# A helical minibinder and its interface with a DUF7213 domain-containing protein

The starting design was an 83-residue minibinder that lay with its first two helices against the target, a DUF7213 domain-containing protein. However plausible they seem, all structures and binding effects described here were computed, not measured.

Target sequence: MTDVEQLRKEAFASLEDTITKFADLQNQQNAETDTGAEMAVDAVLLIGMQYVDDDGDRGGYVNIIPRGGWQPGYITAGLLSMAQETVVSHHTCSGQDD

Starting design: SKEERTRRRLEKLVEILIRRWRDAFKAGKAEAIVDVMKSELRFIRKYYPPELADEAEEILIKFVRKYSEDIADELEEFVEELR

Modelled complex:
Amino acid sequence: MTDVEQLRKEAFASLEDTITKFADLQNQQNAETDTGAEMAVDAVLLIGMQYVDDDGDRGGYVNIIPRGGWQPGYITAGLLSMAQETVVSHHTCSGQDD
Amino acid sequence: SKEERTRRRLEKLVEILIRRWRDAFKAGKAEAIVDVMKSELRFIRKYYPPELADEAEEILIKFVRKYSEDIADELEEFVEELR
Repeated sequence: MTDVEQLRKEAFASLEDTITKFADLQNQQNAETDTGAEMAVDAVLLIGMQYVDDDGDRGGYVNIIPRGGWQPGYITAGLLSMAQETVVSHHTCSGQDD
Repeated sequence: SKEERTRRRLEKLVEILIRRWRDAFKAGKAEAIVDVMKSELRFIRKYYPPELADEAEEILIKFVRKYSEDIADELEEFVEELR
């Protein structure tokens, strides 16, 4: 196994562990809800990458990493759409929104 | 009742997982997500009564076995170690 292949395997194992921990945290915080325990079924990691070229110009892109290294594209698109709606709502409502 | 609601919730979660796992098998990606499958089985064992977890695991592994004996055997070994 190459160093890159090993690093990839370790990265996705860490991602699974992190997802599980956040799901457990969510469930502990909401133990009194009427929905019961909630499962993390789908996830996507977004990493903003930045660089500066030789001319001093800055650039960037988003590295999109689906849970497990693969999910159907419509799942990832759906997560991103819902996340965008939530984020935009909080910014446009100035925190006074009910 | 609370017990009946808990059973219905798990039944719906199993339906969701079957849909997602079927998509992975149809795309030839099931082996890539075996660790995700294990995480989801661990969740069920952790948060649901043992009898319901047993039923859900049986249904899910039986489903997987239709597609891959190897993955089904790996999942079966994994859930045995959770017990």

At the centre, binder L17, E40, F43 and I44 surrounded M39 in a long target loop. Along helix 1, binder R9 hydrogen-bonded to the backbone of target D34 and T35, R20 formed a salt bridge with target D42, and D23 hydrogen-bonded to target Y74. Binder A24, A27 and K29 lay against target W70. Helix 2 also reached a target helix, where binder S39 met E16, and binder K46 and Y47 met D24. Mutations below always refer to the binder.

## Helix 1 and the target's W70 and D42

The A24→G variant was predicted to bind about as well as the starting design. Alanine had rested against target W70, which glycine only grazed, and binder I44 lost contact with target M39. The alanine methyl group apparently contributed little, and the mutation was not kept.

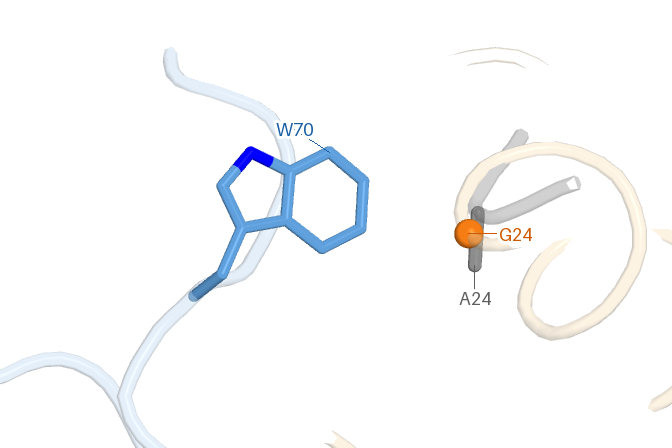
A24→G beside target W70, with the old side chain in gray, the new one in orange and target residues in blue. Each close-up shows one of several predicted models, with close polar atoms joined by dashes; the text follows the consensus of the predictions, so the two can differ.

The R20→W mutant was expected to bind less avidly than the starting design. Arginine had paired with target D42 and leaned on target I75, whereas with tryptophan the complex could not be modelled reliably. A rigid, neutral ring cannot form that salt bridge and may also have fitted the site poorly. Arginine stayed.

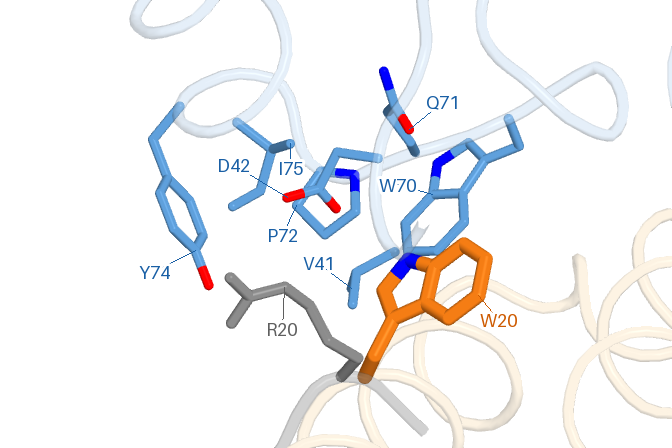
R20→W among target V41, D42, W70, Y74 and I75.

## The centre of the interface, from target M39 to R67

Under E40→Q, the predicted interface became much stronger. Glutamine preserved the helix 2 contact with target M39 and added a hydrogen bond to the backbone of target V41. Unlike glutamate, it can donate hydrogen bonds, and it carries no charge to bury against an acidic target; either property could explain the gain. This became the best design so far.

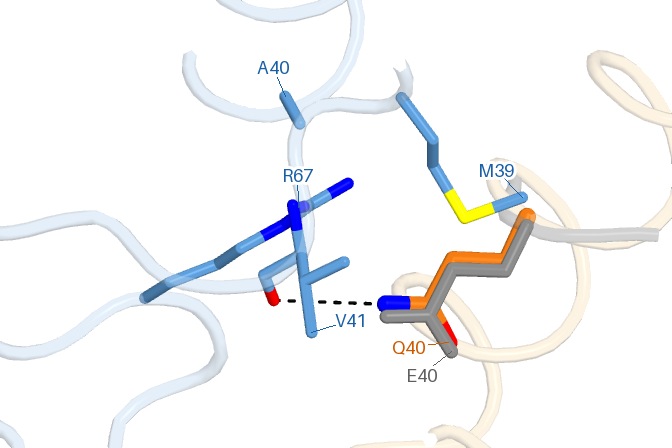
E40→Q with target M39, A40, V41 and R67.

The modelled interaction suffered with L13→V/L17→Y, and the pair was discarded. Both helix 1 positions still touched target M39, but binder Q40 lost its contact with that methionine and its hydrogen bond to target V41. Binder D23 also left target P72, and new contacts from binder R9, R20 and K46 did not compensate. Reshaping the hydrophobic cluster may have dislodged Q40, although neither mutation was tested alone.

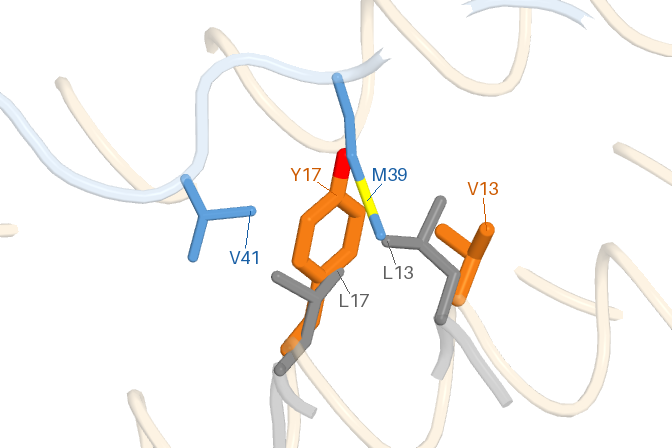
L13→V and L17→Y around target M39 and V41.

With A32→P/V36→I, predicted binding deteriorated relative to the best design so far. Proline, like alanine, merely brushed target G68. Isoleucine kept valine's contact with target R67 but exchanged target E16 for G68. Either that shift or the backbone constraint of a proline in helix 2 could have been responsible, and neither mutation was retained.

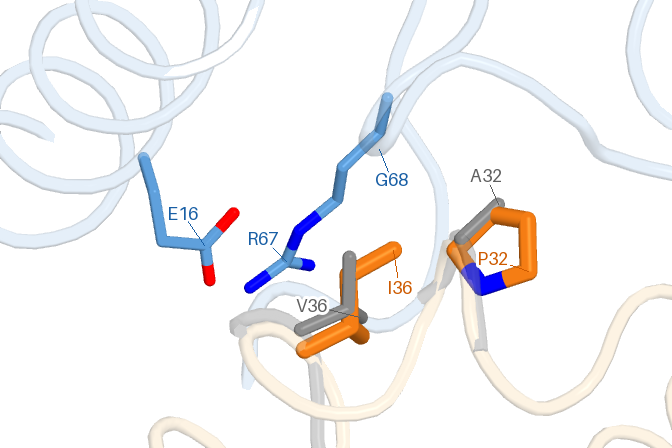
V36→I and A32→P near target E16, R67 and G68.

## The flanking contacts of both helices

The Y47→R variant was dropped, as it was computed to bind more weakly. Near the end of helix 2, tyrosine had hydrogen-bonded to target D24 and lain against target N27 and A37. Arginine kept the latter contacts and turned the hydrogen bond into a salt bridge. The contacts therefore did not explain the loss, but matching the target's charge was evidently not enough.

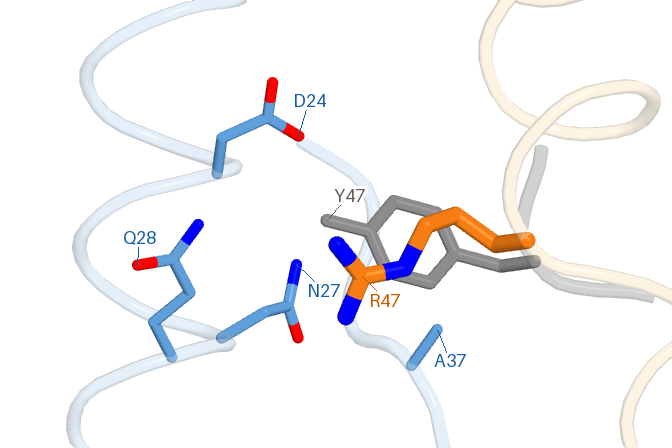
Y47→R with target D24, N27, Q28 and A37.

The R9→K/A24→F variant was predicted to bind far less tightly than the best design so far and was set aside. Lysine held the backbone hydrogen bond to target T35, but lost arginine's bond to target D34 and its close fit against T35. Phenylalanine extended from target W70 to Q71 and P72. Elsewhere, binder D23 gained a hydrogen bond to target Y74, while binder V36 left target E16. A looser hold on the loop, a ring that shifted the binder, or both could have caused the decline.

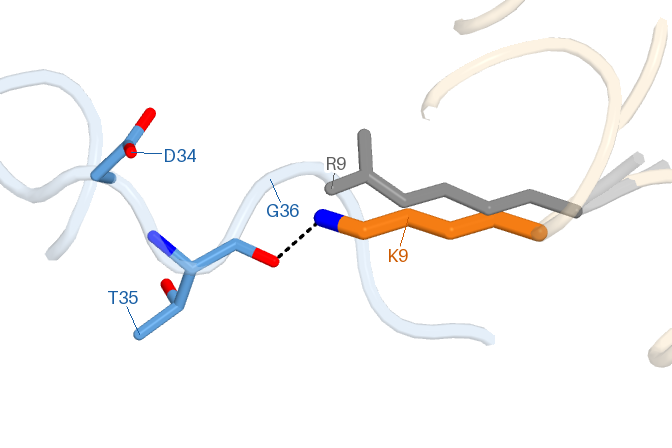
R9→K beside target D34, T35 and G36.

The R20→A/K46→I mutant was expected to bind far less avidly and was also rejected. The original residues had formed salt bridges with target D42 and D24, respectively, which neither replacement could make, and no dependable binding mode emerged. The earlier tryptophan result cast suspicion on position 20, but this design could not separate the two mutations.

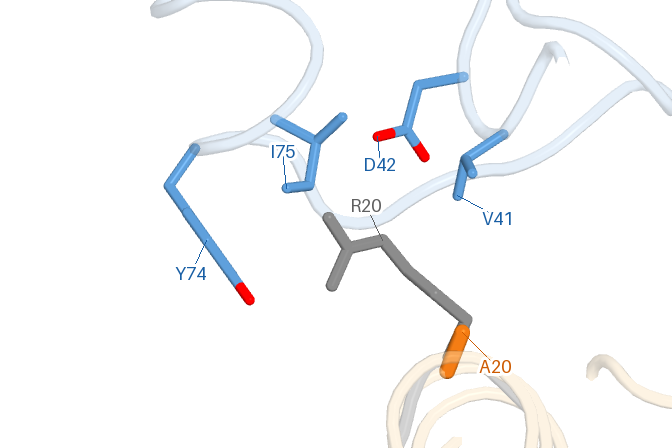
R20→A with target V41, D42, Y74 and I75.

Under I33→K/M37→T, the computed interface grew stronger, and both mutations entered the best design so far. Isoleucine had only skimmed target G68 and W70, and neither methionine nor the two new helix 2 residues contacted the target consistently. Binder A32, however, now met target W70. The benefit was probably indirect, perhaps through the seating of helix 2 or a more favorable overall charge, and could not be assigned to either mutation.

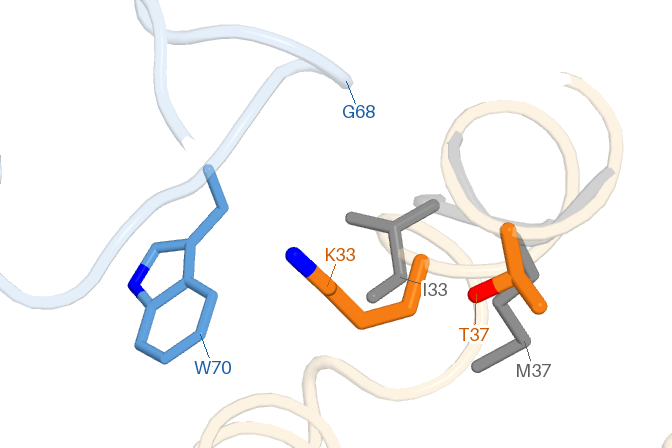
I33→K and M37→T near target G68 and W70.

The predicted interaction was essentially unaffected by D23→E. The longer acid preserved the helix 1 contact with target P72 and the hydrogen bond to target Y74, and it also lay against that tyrosine. Either carboxylate seemed adequate, so aspartate was retained.

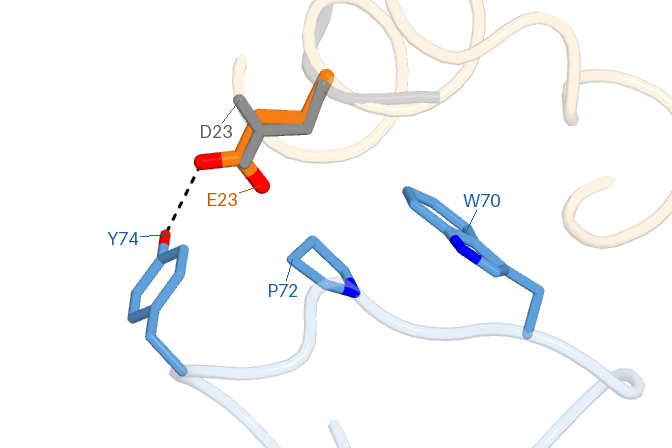
D23→E with target W70, P72 and Y74.

With A24→Q/Q40→G, modelled binding deteriorated sharply, and the pair was not adopted. Alanine had by then only a marginal contact with target W70, whereas Q40 had touched target M39 and hydrogen-bonded to the backbone of target A40 and V41. The variant could not be placed on the target with any certainty. Glycine removes those side-chain interactions and tends to destabilize helices, making it the likelier cause, though glutamine at position 24 may have contributed.

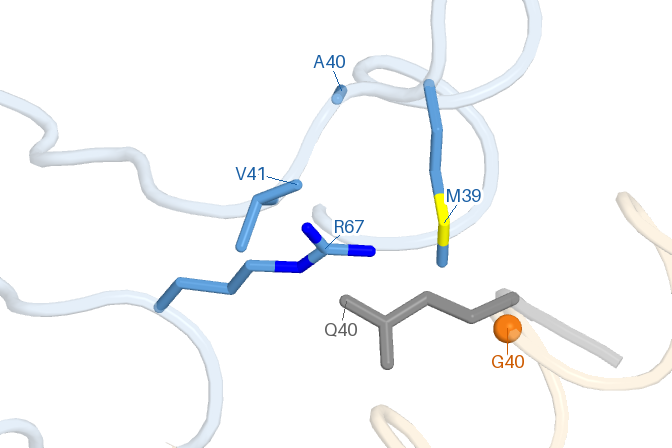
Q40→G with target M39, A40, V41 and R67.

The Y47→E variant offered neither gain nor loss in predicted binding, and tyrosine remained. Glutamate gave up the hydrogen bond to target D24 and the contact with target N27, keeping only target A37. The hydrogen bond thus seemed dispensable. Why an acid was tolerated near D24 when arginine was not remained unexplained.

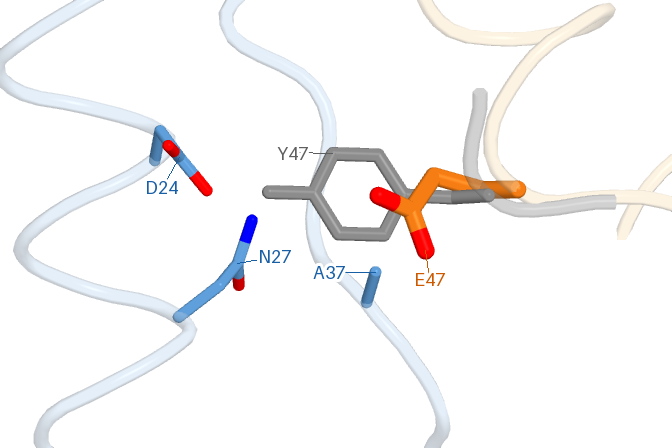
Y47→E near target D24, N27 and A37.

The S39→T/Y47→W variant was predicted to bind more tightly and became the best design so far. Threonine maintained serine's hydrogen bond to target E16. Tryptophan kept tyrosine's interactions while fitting closely against target D24 and reaching Q28. Nearby, binder F43 met target A23, and binder Y48 settled against target G36 and hydrogen-bonded to the backbone of target A37, although binder A32 left target W70. The broader ring plausibly improved the fit in this region, but its effect was not isolated from that of threonine.

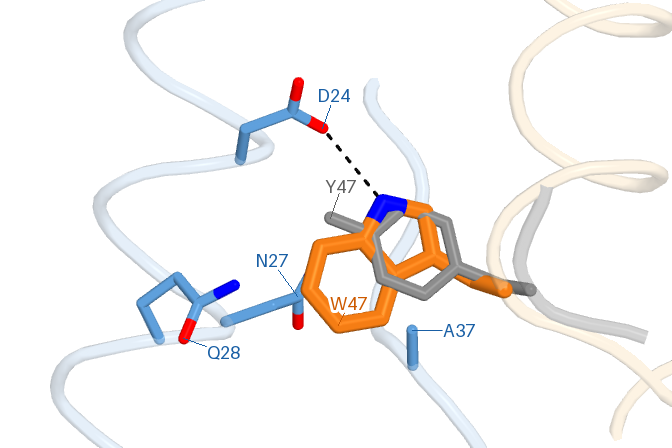
Y47→W with target D24, N27, Q28 and A37.

## The rim near target P72, D24 and T35

The D23→F/Y48→M mutant was expected to bind less avidly than the best design so far and was discarded. Phenylalanine still touched target P72 but could not hydrogen-bond to target Y74. In the loop after helix 2, methionine lost tyrosine's contact with target G36 and its backbone hydrogen bond to target A37, which it hardly reached. Binder F43 and K46 gained contacts with target N27 and D24, respectively, but these apparently did not offset the loss of polar interactions at both sites.

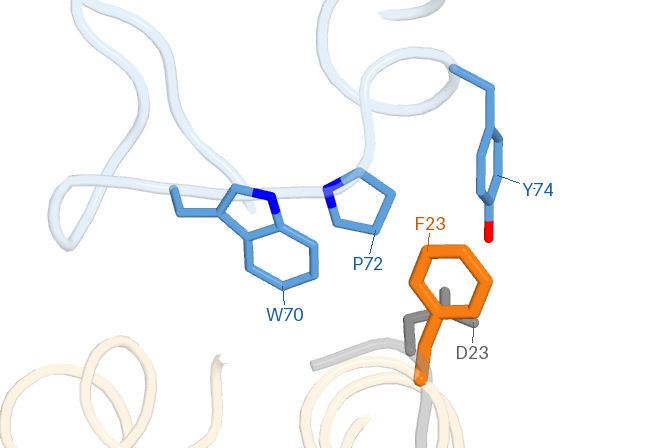
D23→F with target W70, P72 and Y74.

Under R5→Y/A24→H, the modelled interface became neither clearly stronger nor weaker, and the pair was not carried forward. Tyrosine made only glancing contact with target T35, where arginine had rested. Histidine drew closer to target W70 than alanine had and hydrogen-bonded to its backbone, while binder R20 lost contact with target V41. These changes may have cancelled out, or each may have mattered little.

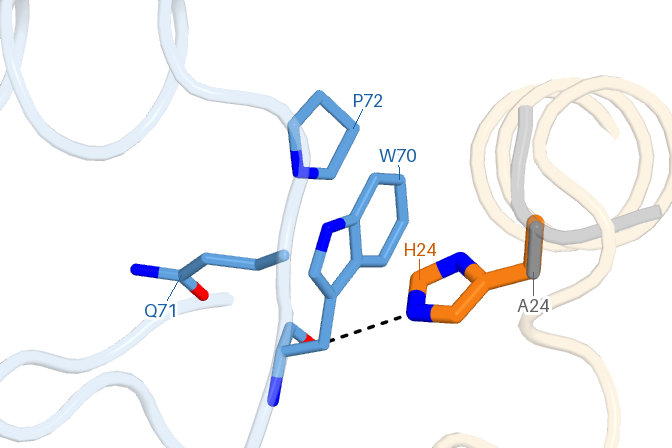
A24→H beside target W70, Q71 and P72.

The computed interaction suffered with K33→F, so lysine stayed. Neither side chain made a lasting contact with the target. Binder A24 moved against target W70, but binder R20 left target V41 and binder Q40 lost its hydrogen bond to the backbone of target A40. Together with the earlier result at this position, this suggested that lysine suited it better than a hydrophobic residue, probably for indirect reasons.

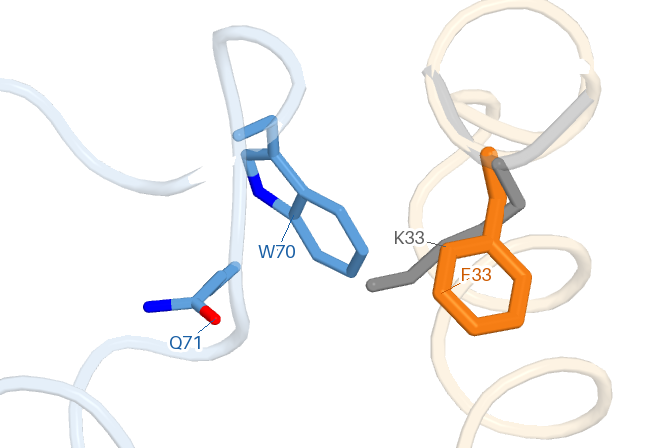
K33→F near target W70 and Q71.

With R20→K, predicted binding deteriorated, and arginine was again retained. Lysine preserved the salt bridge with target D42 but lost the contacts with target V41 and I75, and binder D23 detached from target P72 and Y74. Positive charge alone therefore seemed insufficient. The reach and flat guanidinium group of arginine probably let it pair with the acid while also covering hydrophobic surface, a combination that tryptophan, alanine and lysine all lacked.

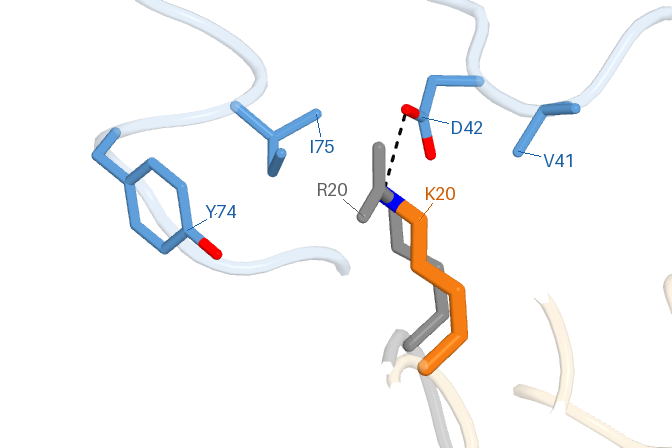
R20→K with target V41, D42, Y74 and I75.

The K46→T variant brought no appreciable change in expected binding and was not kept. Threonine lost the salt bridge from helix 2 to target D24 and made no persistent contact in its place. That ion pair was apparently worth little, as is common where water competes for the charges. This further implicated position 20 in the R20→A/K46→I result, although isoleucine itself was never tested alone.

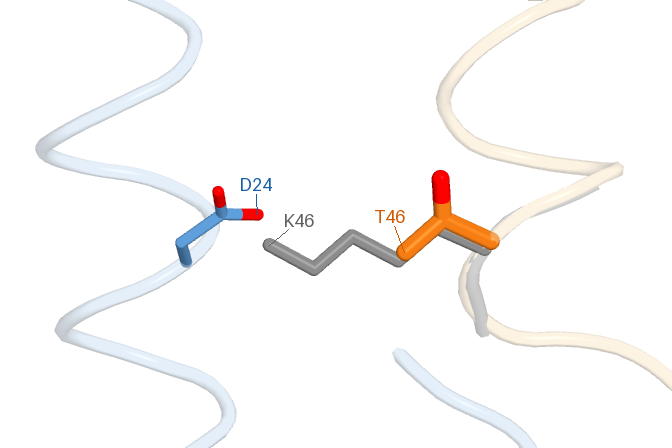
K46→T near target D24.

The R5→E variant was predicted to bind about as well as the best design so far, which was left unchanged. Near the start of helix 1, glutamate lay against target T35 just as arginine had. The contact seemed indifferent to charge, despite the neighboring target D34.

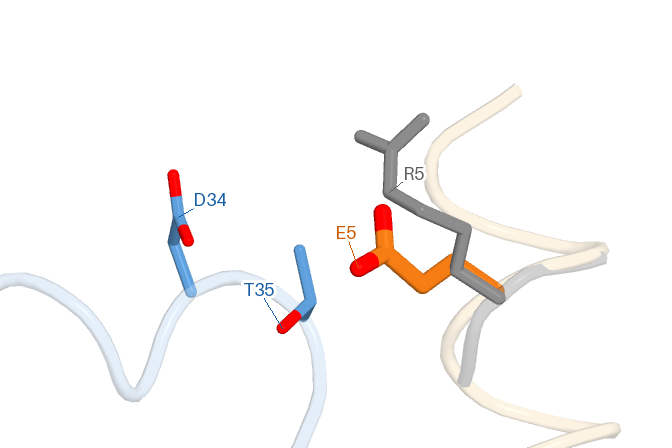
R5→E beside target D34 and T35.

## The complete interface

The best design overall carried I33→K/M37→T/S39→T/E40→Q/Y47→W. It was predicted to bind far better than the starting design, with a confidently modelled interface.

Final design: SKEERTRRRLEKLVEILIRRWRDAFKAGKAEAKVDVTKTQLRFIRKWYPPELADEAEEILIKFVRKYSEDIADELEEFVEELR

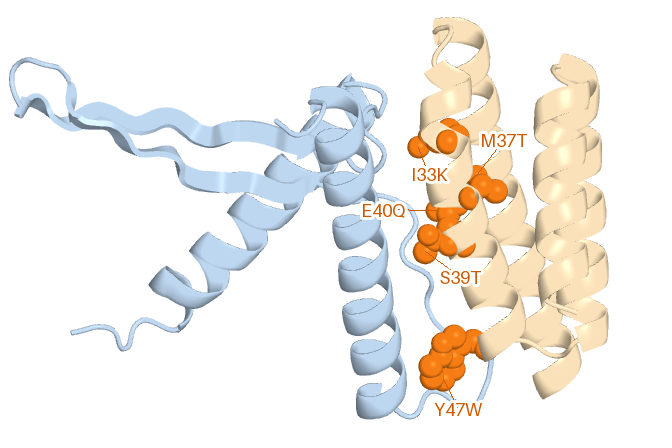
The final complex, with the target in pale blue, the binder in pale orange and side chains that differ from the start as orange spheres.

The predictions favored a binder that enclosed target M39 with hydrophobic side chains, here L13, L17, F43 and I44, and bonded to the adjacent target backbone through glutamine at binder position 40. The other clear preference was arginine at binder position 20, pairing with target D42 while covering V41 and I75. On the flanks, the favored binder had an acid at 23 for target Y74, tyrosine at 48 and arginine at 9 for the target loop, and tryptophan at 47 with threonine at 39 for the target helix. It also had lysine at 33 and threonine at 37, outside the direct contacts. Much of the evidence for these secondary preferences came from paired mutations.

The predictions argued against replacing binder R20, even with lysine, and against glutamate at 40, arginine at 47 or phenylalanine at 33. Glycine at 40, proline at 32, phenylalanine at 24 and reshaping of the leucines around target M39 were disfavored only in combinations. Binder positions 5 and 46 tolerated change, and position 24 accepted glycine. Overall, close fit and hydrogen bonds to the target's loop backbone appeared to count for more than simply placing positive charges opposite its acids.